# Side-chain swaps in a nanobody against a Holophaga monooxygenase

The surface that the nanobody covered on its target, an antibiotic biosynthesis monooxygenase from Holophaga, comprised a helical face, a β-strand and nearby loops. All structures and binding effects described here were computed, and none was measured.

Target sequence: MIAIVANLHARPGEAPGLEAALRTMVRESCQEPGTLAYGFCREGDAFVVTEYYADESACKAHSEGPALKAFFGKAAPLLADAPVIFQAPLVDGFGFGAPKAH

Starting nanobody: QVQLQESGGGVVGPGGSLRLACAFSGRTLNIIFSAWFRQTPGEERDFVAAIIDPAGHTSYGDFVEGRFTITRDNAKNTVNLQMNFLKPEDTADYYCAAAVWRNGHYSPTYWGQGTQVTVSS

The predicted pose of the binder on its target:
Amino acid sequence: MIAIVANLHARPGEAPGLEAALRTMVRESCQEPGTLAYGFCREGDAFVVTEYYADESACKAHSEGPALKAFFGKAAPLLADAPVIFQAPLVDGFGFGAPKAH
Amino acid sequence: QVQLQESGGGVVGPGGSLRLACAFSGRTLNIIFSAWFRQTPGEERDFVAAIIDPAGHTSYGDFVEGRFTITRDNAKNTVNLQMNFLKPEDTADYYCAAAVWRNGHYSPTYWGQGTQVTVSS
């Protein structure tokens, strides 16, 4: 299982657009079999995205998939900086087998 | 640590072309996100273009209007910006930025020092 945490920072006035793009990304990622969880939180212009994949193959499928392509096209222009990203194998956790609802 | 260095800036007439390069250096590199931004004095930084690896998805600022192309060269460890049909309003300092993943490390945003592009009449 692979965990990713991405820190995004919107340009002034662009946070609503970035949130809309992330809401779409959540809905679309829900359809990906190997994407176990995908969510985000927002405080002002700061966003934290949390992502969990079944394995490296699932992570690759997400990265090459249509949901990320569409998100990247809309959202990258809204960013103030390059993202700050942490990625590692998950050491421990629970709740990843829950039914997806979107 | 990761270091980014821009090159290829200069002076060009309207309608001209330039090719910017951003070279990455450091130990183990796993570049996930590469981008170009630009800034004129007294203004906020503008997004120009970005590419996400390994998938190669690209995104461009609206003002680009199909004139610029971002590419990643893994063999040379660079991200490049081909700029065509340059206009005076493209005059700015151009900065590259990267998000880097390193196994077992939290990595900050990395920036280059910038390269000046001047489109003079």

Residues are numbered sequentially along each chain, without an antibody numbering scheme. The binder's CDR2 lay against the target's helical face around F72, and CDR3 ran along the strand from V84 to Q87. CDR1 reached between these regions, while framework residues met the target's loops at R11, P12, A80 and D81. Each candidate was made from the running best and compared with it.

## 1. H105Y

The first swap put tyrosine in place of CDR3 residue H105, which only grazed the target's F86. Predicted binding was essentially unchanged, and the starting design remained the running best. Tyrosine brushed I85 as well as F86, apparently too lightly to matter.

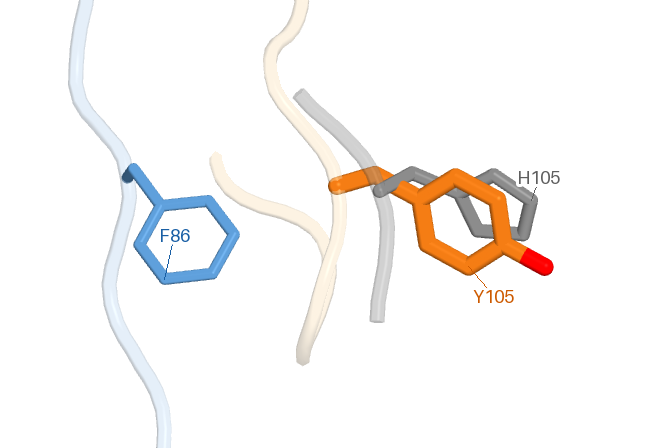
H105Y beside target F86, with the old side chain in gray, the new one in orange and target residues in blue. These views use one predicted model apiece and draw its polar contacts as dashes; the description keeps to bonds found in a majority of the models.

## 2. F33S and A97F

The binder's F33, in CDR1, rested against target F72, L79, A82 and P83, whereas A97, in CDR3, scarcely reached A82. Swapping them for serine and phenylalanine, respectively, was predicted to weaken binding greatly, and both swaps were discarded. The candidate could not be placed reliably on the target. Serine may have left a hydrophobic patch uncovered, or the new ring may have crowded the interface, but the effects could not be separated.

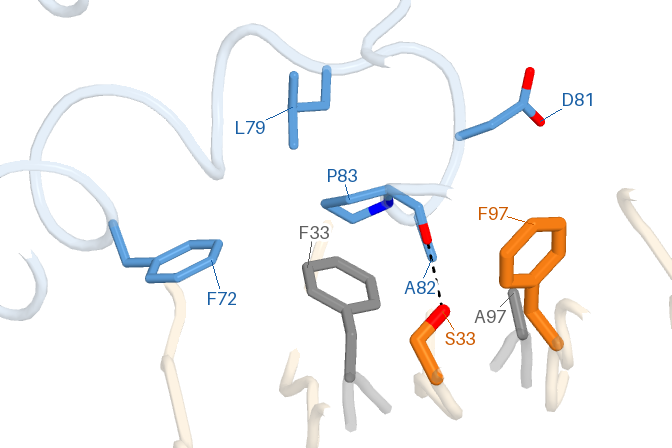
F33S and A97F with target F72, L79, D81, A82 and P83.

## 3. A99T

In CDR3, A99 lay against the target's P83, just before the strand. The threonine candidate was a better predicted binder and became the running best. T99 kept that contact, hydrogen-bonded to the P83 backbone and reached I85, while binder S107 gained hydrogen bonding to the I85 backbone. Threonine probably suited this spot because it offers a hydroxyl for exposed backbone and a methyl group for nonpolar neighbors.

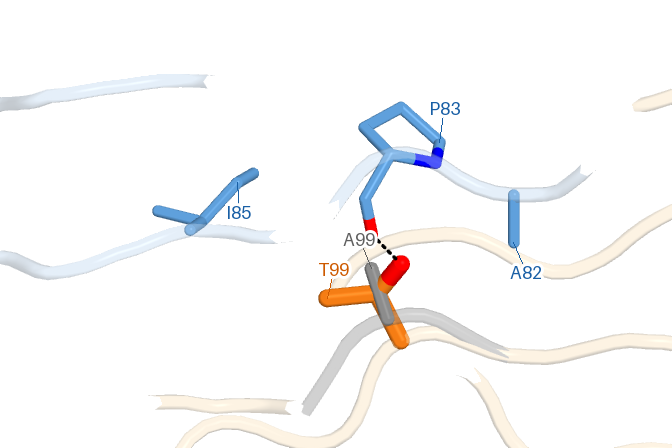
A99T with target A82, P83 and I85.

## 4. I51E

This swap introduced glutamate at CDR2 residue I51, which had only marginal contact with target F72. The predicted effect was neutral, and isoleucine was retained. Glutamate was equally peripheral, which may explain why the charge was tolerated. Elsewhere, binder Y106 lost contact with F86 and S107 lost some hydrogen bonding to I85, at no evident cost.

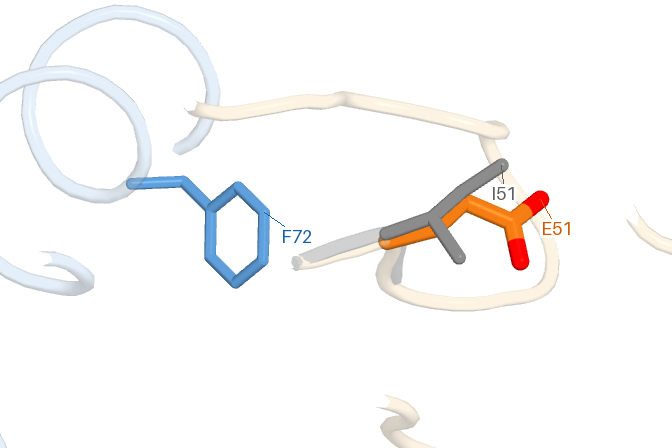
I51E near target F72.

## 5. S59V

The binder's S59, in CDR2, sat against target F72 and G73 and hydrogen-bonded to their backbone. Valine was predicted to destabilize the complex severely and was not kept. It touched a wider area, extending to A76 and P77, but had no hydroxyl to maintain the hydrogen bonds. Binder F33, A50 and H57 also lost interactions, which new ones from R45 and P54 did not offset. A close, polar fit against the helix seemed to matter more here than added nonpolar surface.

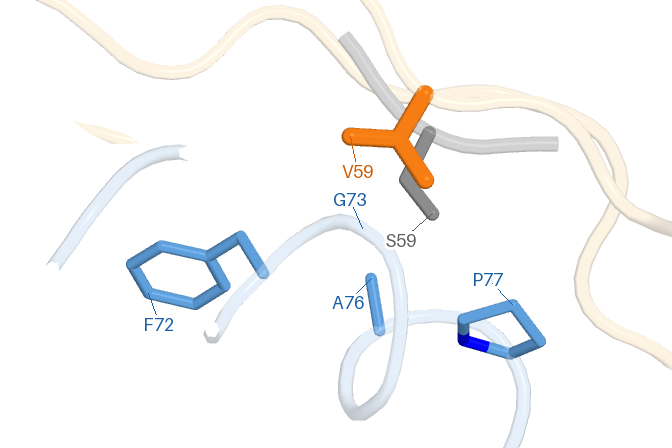
S59V with target F72, G73, A76 and P77.

## 6. I52L

CDR2 residue I52, which leaned on the target's F72, was swapped for its isomer leucine. This was predicted to strengthen binding, and the candidate, which also carried T99, became the running best. L52 touched both L68 and F72, while binder T109 traded its hydrogen bond to A82 for contact with V84. Leucine branches farther from the backbone than isoleucine, which likely let it cover more of the hydrophobic helical face.

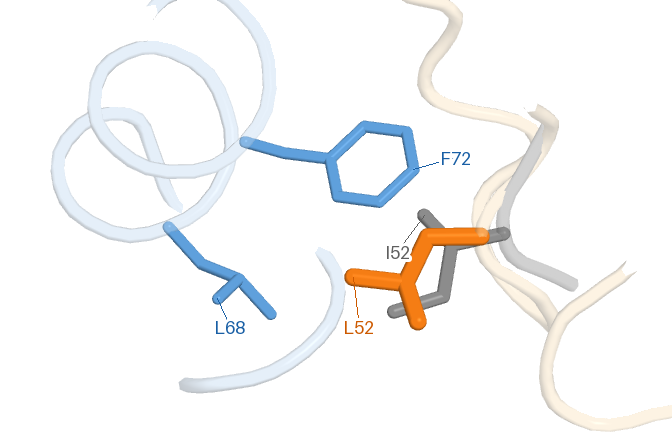
I52L with target L68 and F72.

## 7. N30S and Y106R

The binder's N30, in CDR1, had no persistent contact with the target, while Y106, in CDR3, lay over V84 and F86. With serine and arginine in their places, predicted binding stayed about level, and neither swap was carried forward. S30 likewise stayed clear of the target, and R106 merely skimmed V84, I85 and F86. The tyrosine's packing therefore appeared dispensable, although the swaps were not assessed separately.

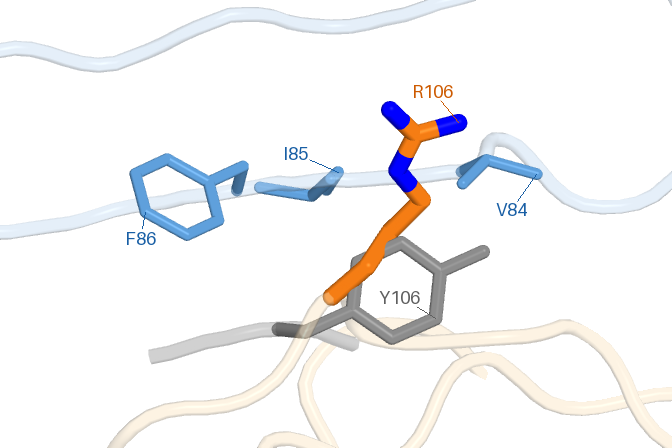
Y106R with target V84, I85 and F86.

## 8. T99N

Asparagine replaced CDR3 residue T99, which hydrogen-bonded to the target's P83 backbone and touched I85. The result was a much poorer predicted binder, so threonine stayed. N99 preserved the hydrogen bond but lost I85. Binder S107 lost its backbone pairing and packing with I85, and T109 came away from V84. The hydrogen bond alone was evidently insufficient, and the longer, more polar amide may have disturbed the fit of CDR3 along the strand.

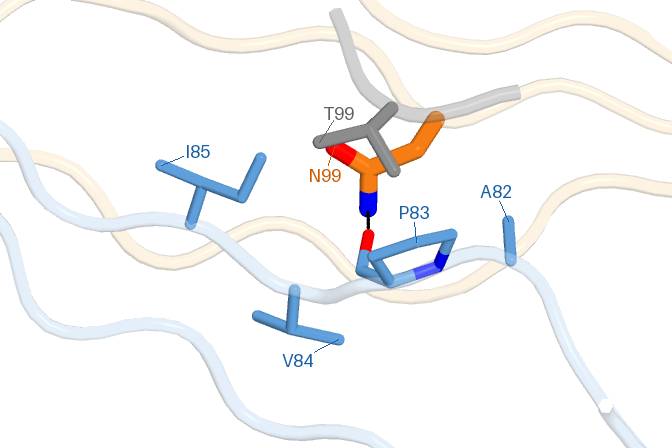
T99N with target A82, P83, V84 and I85.

## 9. Y106L

CDR3 residue Y106, lying over target V84 and F86, was next swapped for leucine. No appreciable change in binding was predicted, and the running best stood. Leucine held only F86; binder W101 gained contact with that residue, and T109 lost V84. Together with the arginine candidate, this suggested that position 106 did not require an aromatic ring.

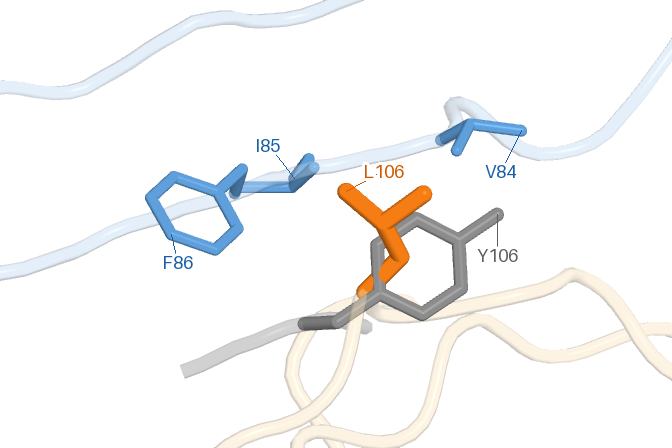
Y106L with target V84, I85 and F86.

## 10. H57Y

In CDR2, H57 hydrogen-bonded to the backbone of target S63 and rested on L68, K69 and F72. The tyrosine candidate was expected to bind about as well and was not adopted. Y57 hydrogen-bonded instead to the E64 and G65 backbone and lay against E64, K69 and F72. Binder S59 lost its hydrogen bond to F72 and its packing on G73, so gains and losses may have canceled.

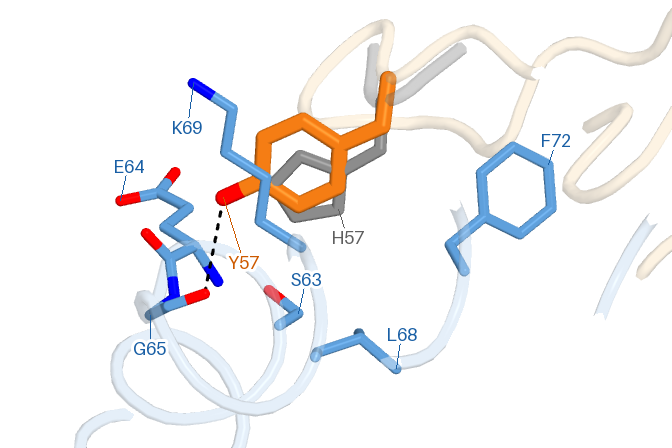
H57Y with target S63, E64, G65, L68, K69 and F72.

## 11. L52G

Glycine removed the side chain of CDR2 residue L52, which covered target L68 and F72. The predicted effect was strongly negative, and leucine was retained. G52 hardly reached F72 and G73, and the binder shifted on the target, losing the contacts of its E44 with P12, A55 with E64 and H57 with S63. Lost hydrophobic bulk, perhaps compounded by glycine's flexibility, was the likely cause.

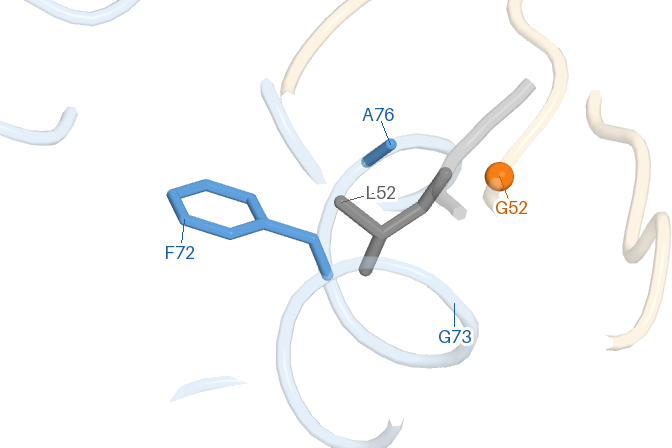
L52G with target F72, G73 and A76, the old binder laid onto the new pose.

## 12. H57F

Phenylalanine was placed at CDR2 position 57, where histidine bonded to the target's S63 backbone and touched L68, K69 and F72. The predicted stability of the complex was much the same, leaving the running best in place. F57 lay against E64, L68 and K69 without a hydrogen bond, and binder T109 lost contact with V84. Because histidine, tyrosine and phenylalanine fared alike, a ring against the helical face seemed sufficient here.

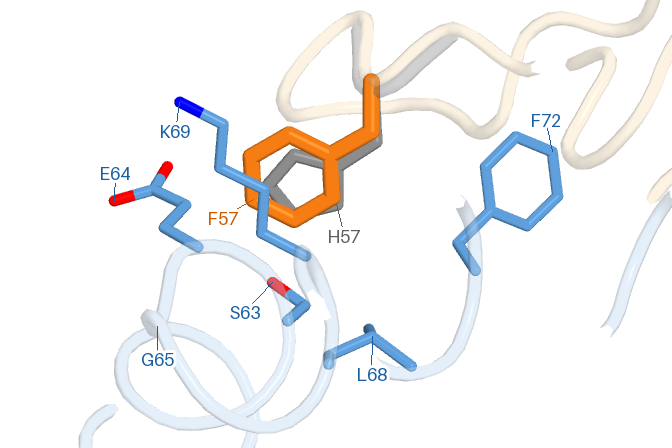
H57F with target S63, E64, G65, L68, K69 and F72.

## 13. S59D

Aspartate replaced the CDR2 serine that nestled against target F72 and G73 and bonded to their backbone. This candidate was expected to be a far weaker binder and was dropped. No dependable binding geometry emerged, so contacts could not explain the result. Plausibly, a carboxylate was too large for the space and, like valine, could not donate a hydrogen bond to backbone carbonyls.

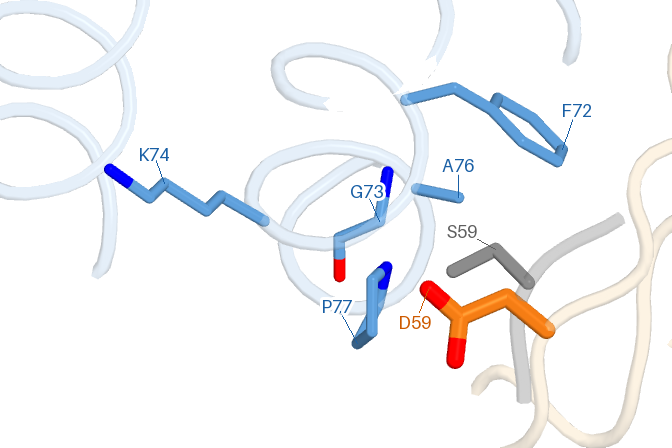
S59D with target F72, G73, K74, A76 and P77.

## 14. A50T and A55E

In CDR2, A50 touched target F72 and A55 touched target E64. Swapping them for threonine and glutamate, respectively, was predicted to weaken binding sharply, and both alanines were kept. The binder's placement became uncertain. Threonine may have crowded F72, or the new glutamate may have been repelled by E64, but neither swap was tested alone.

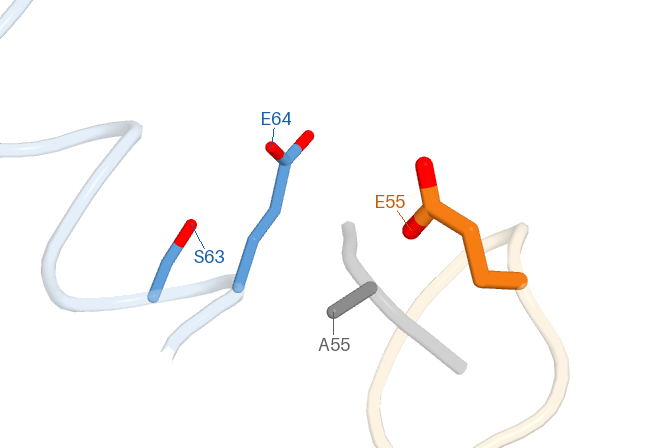
A55E near target S63 and E64, the variant laid onto the earlier design's pose.

## 15. L52Y and S59N

This candidate enlarged both L52, which covered target L68 and F72, and S59, which bonded to the backbone of F72 and G73. It was a far poorer predicted binder, and neither CDR2 swap was retained. No well-defined complex was obtained. Crowding against the helix was a plausible cause, consistent with the other larger residues tried at position 59, though either swap could have been responsible.

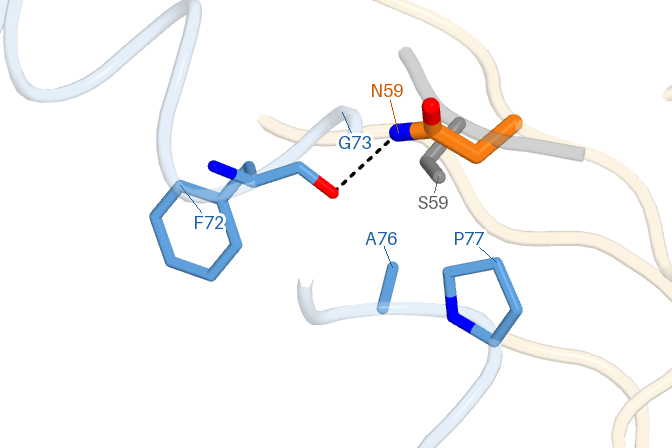
S59N with target F72, G73, A76 and P77.

## 16. W101F and G104E

Phenylalanine and glutamate replaced CDR3 residues W101 and G104. Neither held a steady target contact in the running best, although W101 had touched Q87 in the starting design. The pair was predicted to stabilize the complex and was carried forward. F101 settled against target I85 and Q87, while E104 made no lasting contact. Binder T109 regained its hydrogen bond to A82 but left V84, and S107 lost its packing on I85. The smaller ring may have fitted the strand better, but an indirect effect of E104 on the loop could not be excluded.

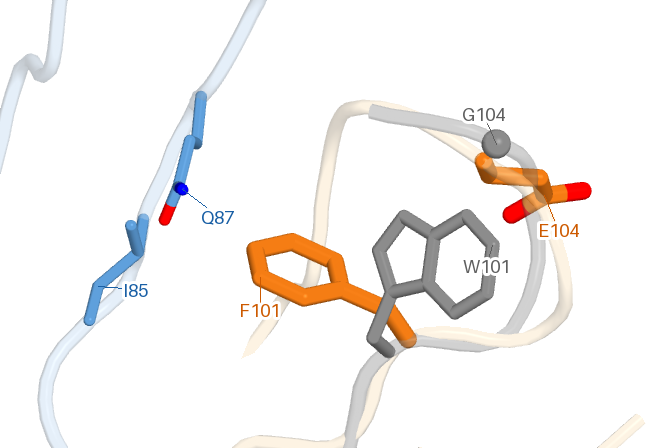
W101F and G104E with target I85 and Q87.

## The final design and what the target favored

The best design overall combined I52L, A99T, W101F and G104E. It was expected to be a much stronger binder than the starting nanobody, and its interface was modelled with confidence.

Final nanobody: QVQLQESGGGVVGPGGSLRLACAFSGRTLNIIFSAWFRQTPGEERDFVAAILDPAGHTSYGDFVEGRFTITRDNAKNTVNLQMNFLKPEDTADYYCAATVFRNEHYSPTYWGQGTQVTVSS

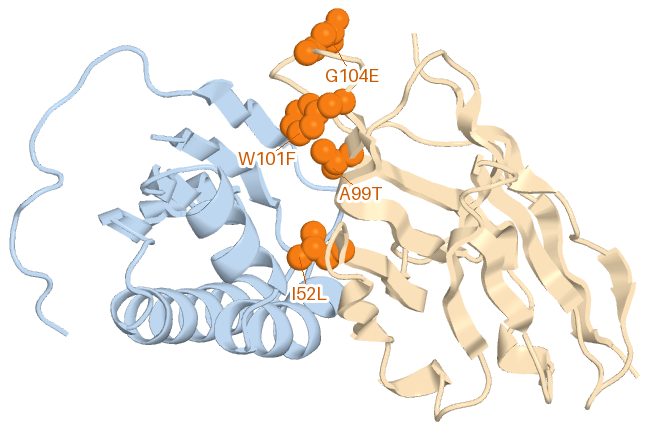
The final complex, with the target in pale blue, the binder in pale orange and the side chains that differ from the start as orange spheres.

On the helical face, the predictions favored nonpolar cover for target F72 and a close fit to the neighboring backbone. Binder position 52 did best with leucine, which also reached L68, and position 59 with a small hydrogen-bond donor, serine. Position 57 accepted each aromatic ring tried. F33, A50 and A55 appeared worth preserving, although they were changed only in paired swaps.

Along the strand, the predictions favored threonine at binder position 99, bonding to the P83 backbone while touching I85. Binder S107 and H105 paired with the backbone of I85 and Q87, respectively. Phenylalanine at 101, accompanied by E104, added packing, and position 106 was permissive. Framework contacts, including the salt bridge from binder D46 to target R11, completed the interface but were not tested by swaps.

The changes to avoid, according to the predictions, were removing the side chain at binder position 52, placing an amide at 99, and replacing the serine at 59 with a bulkier nonpolar or acidic residue.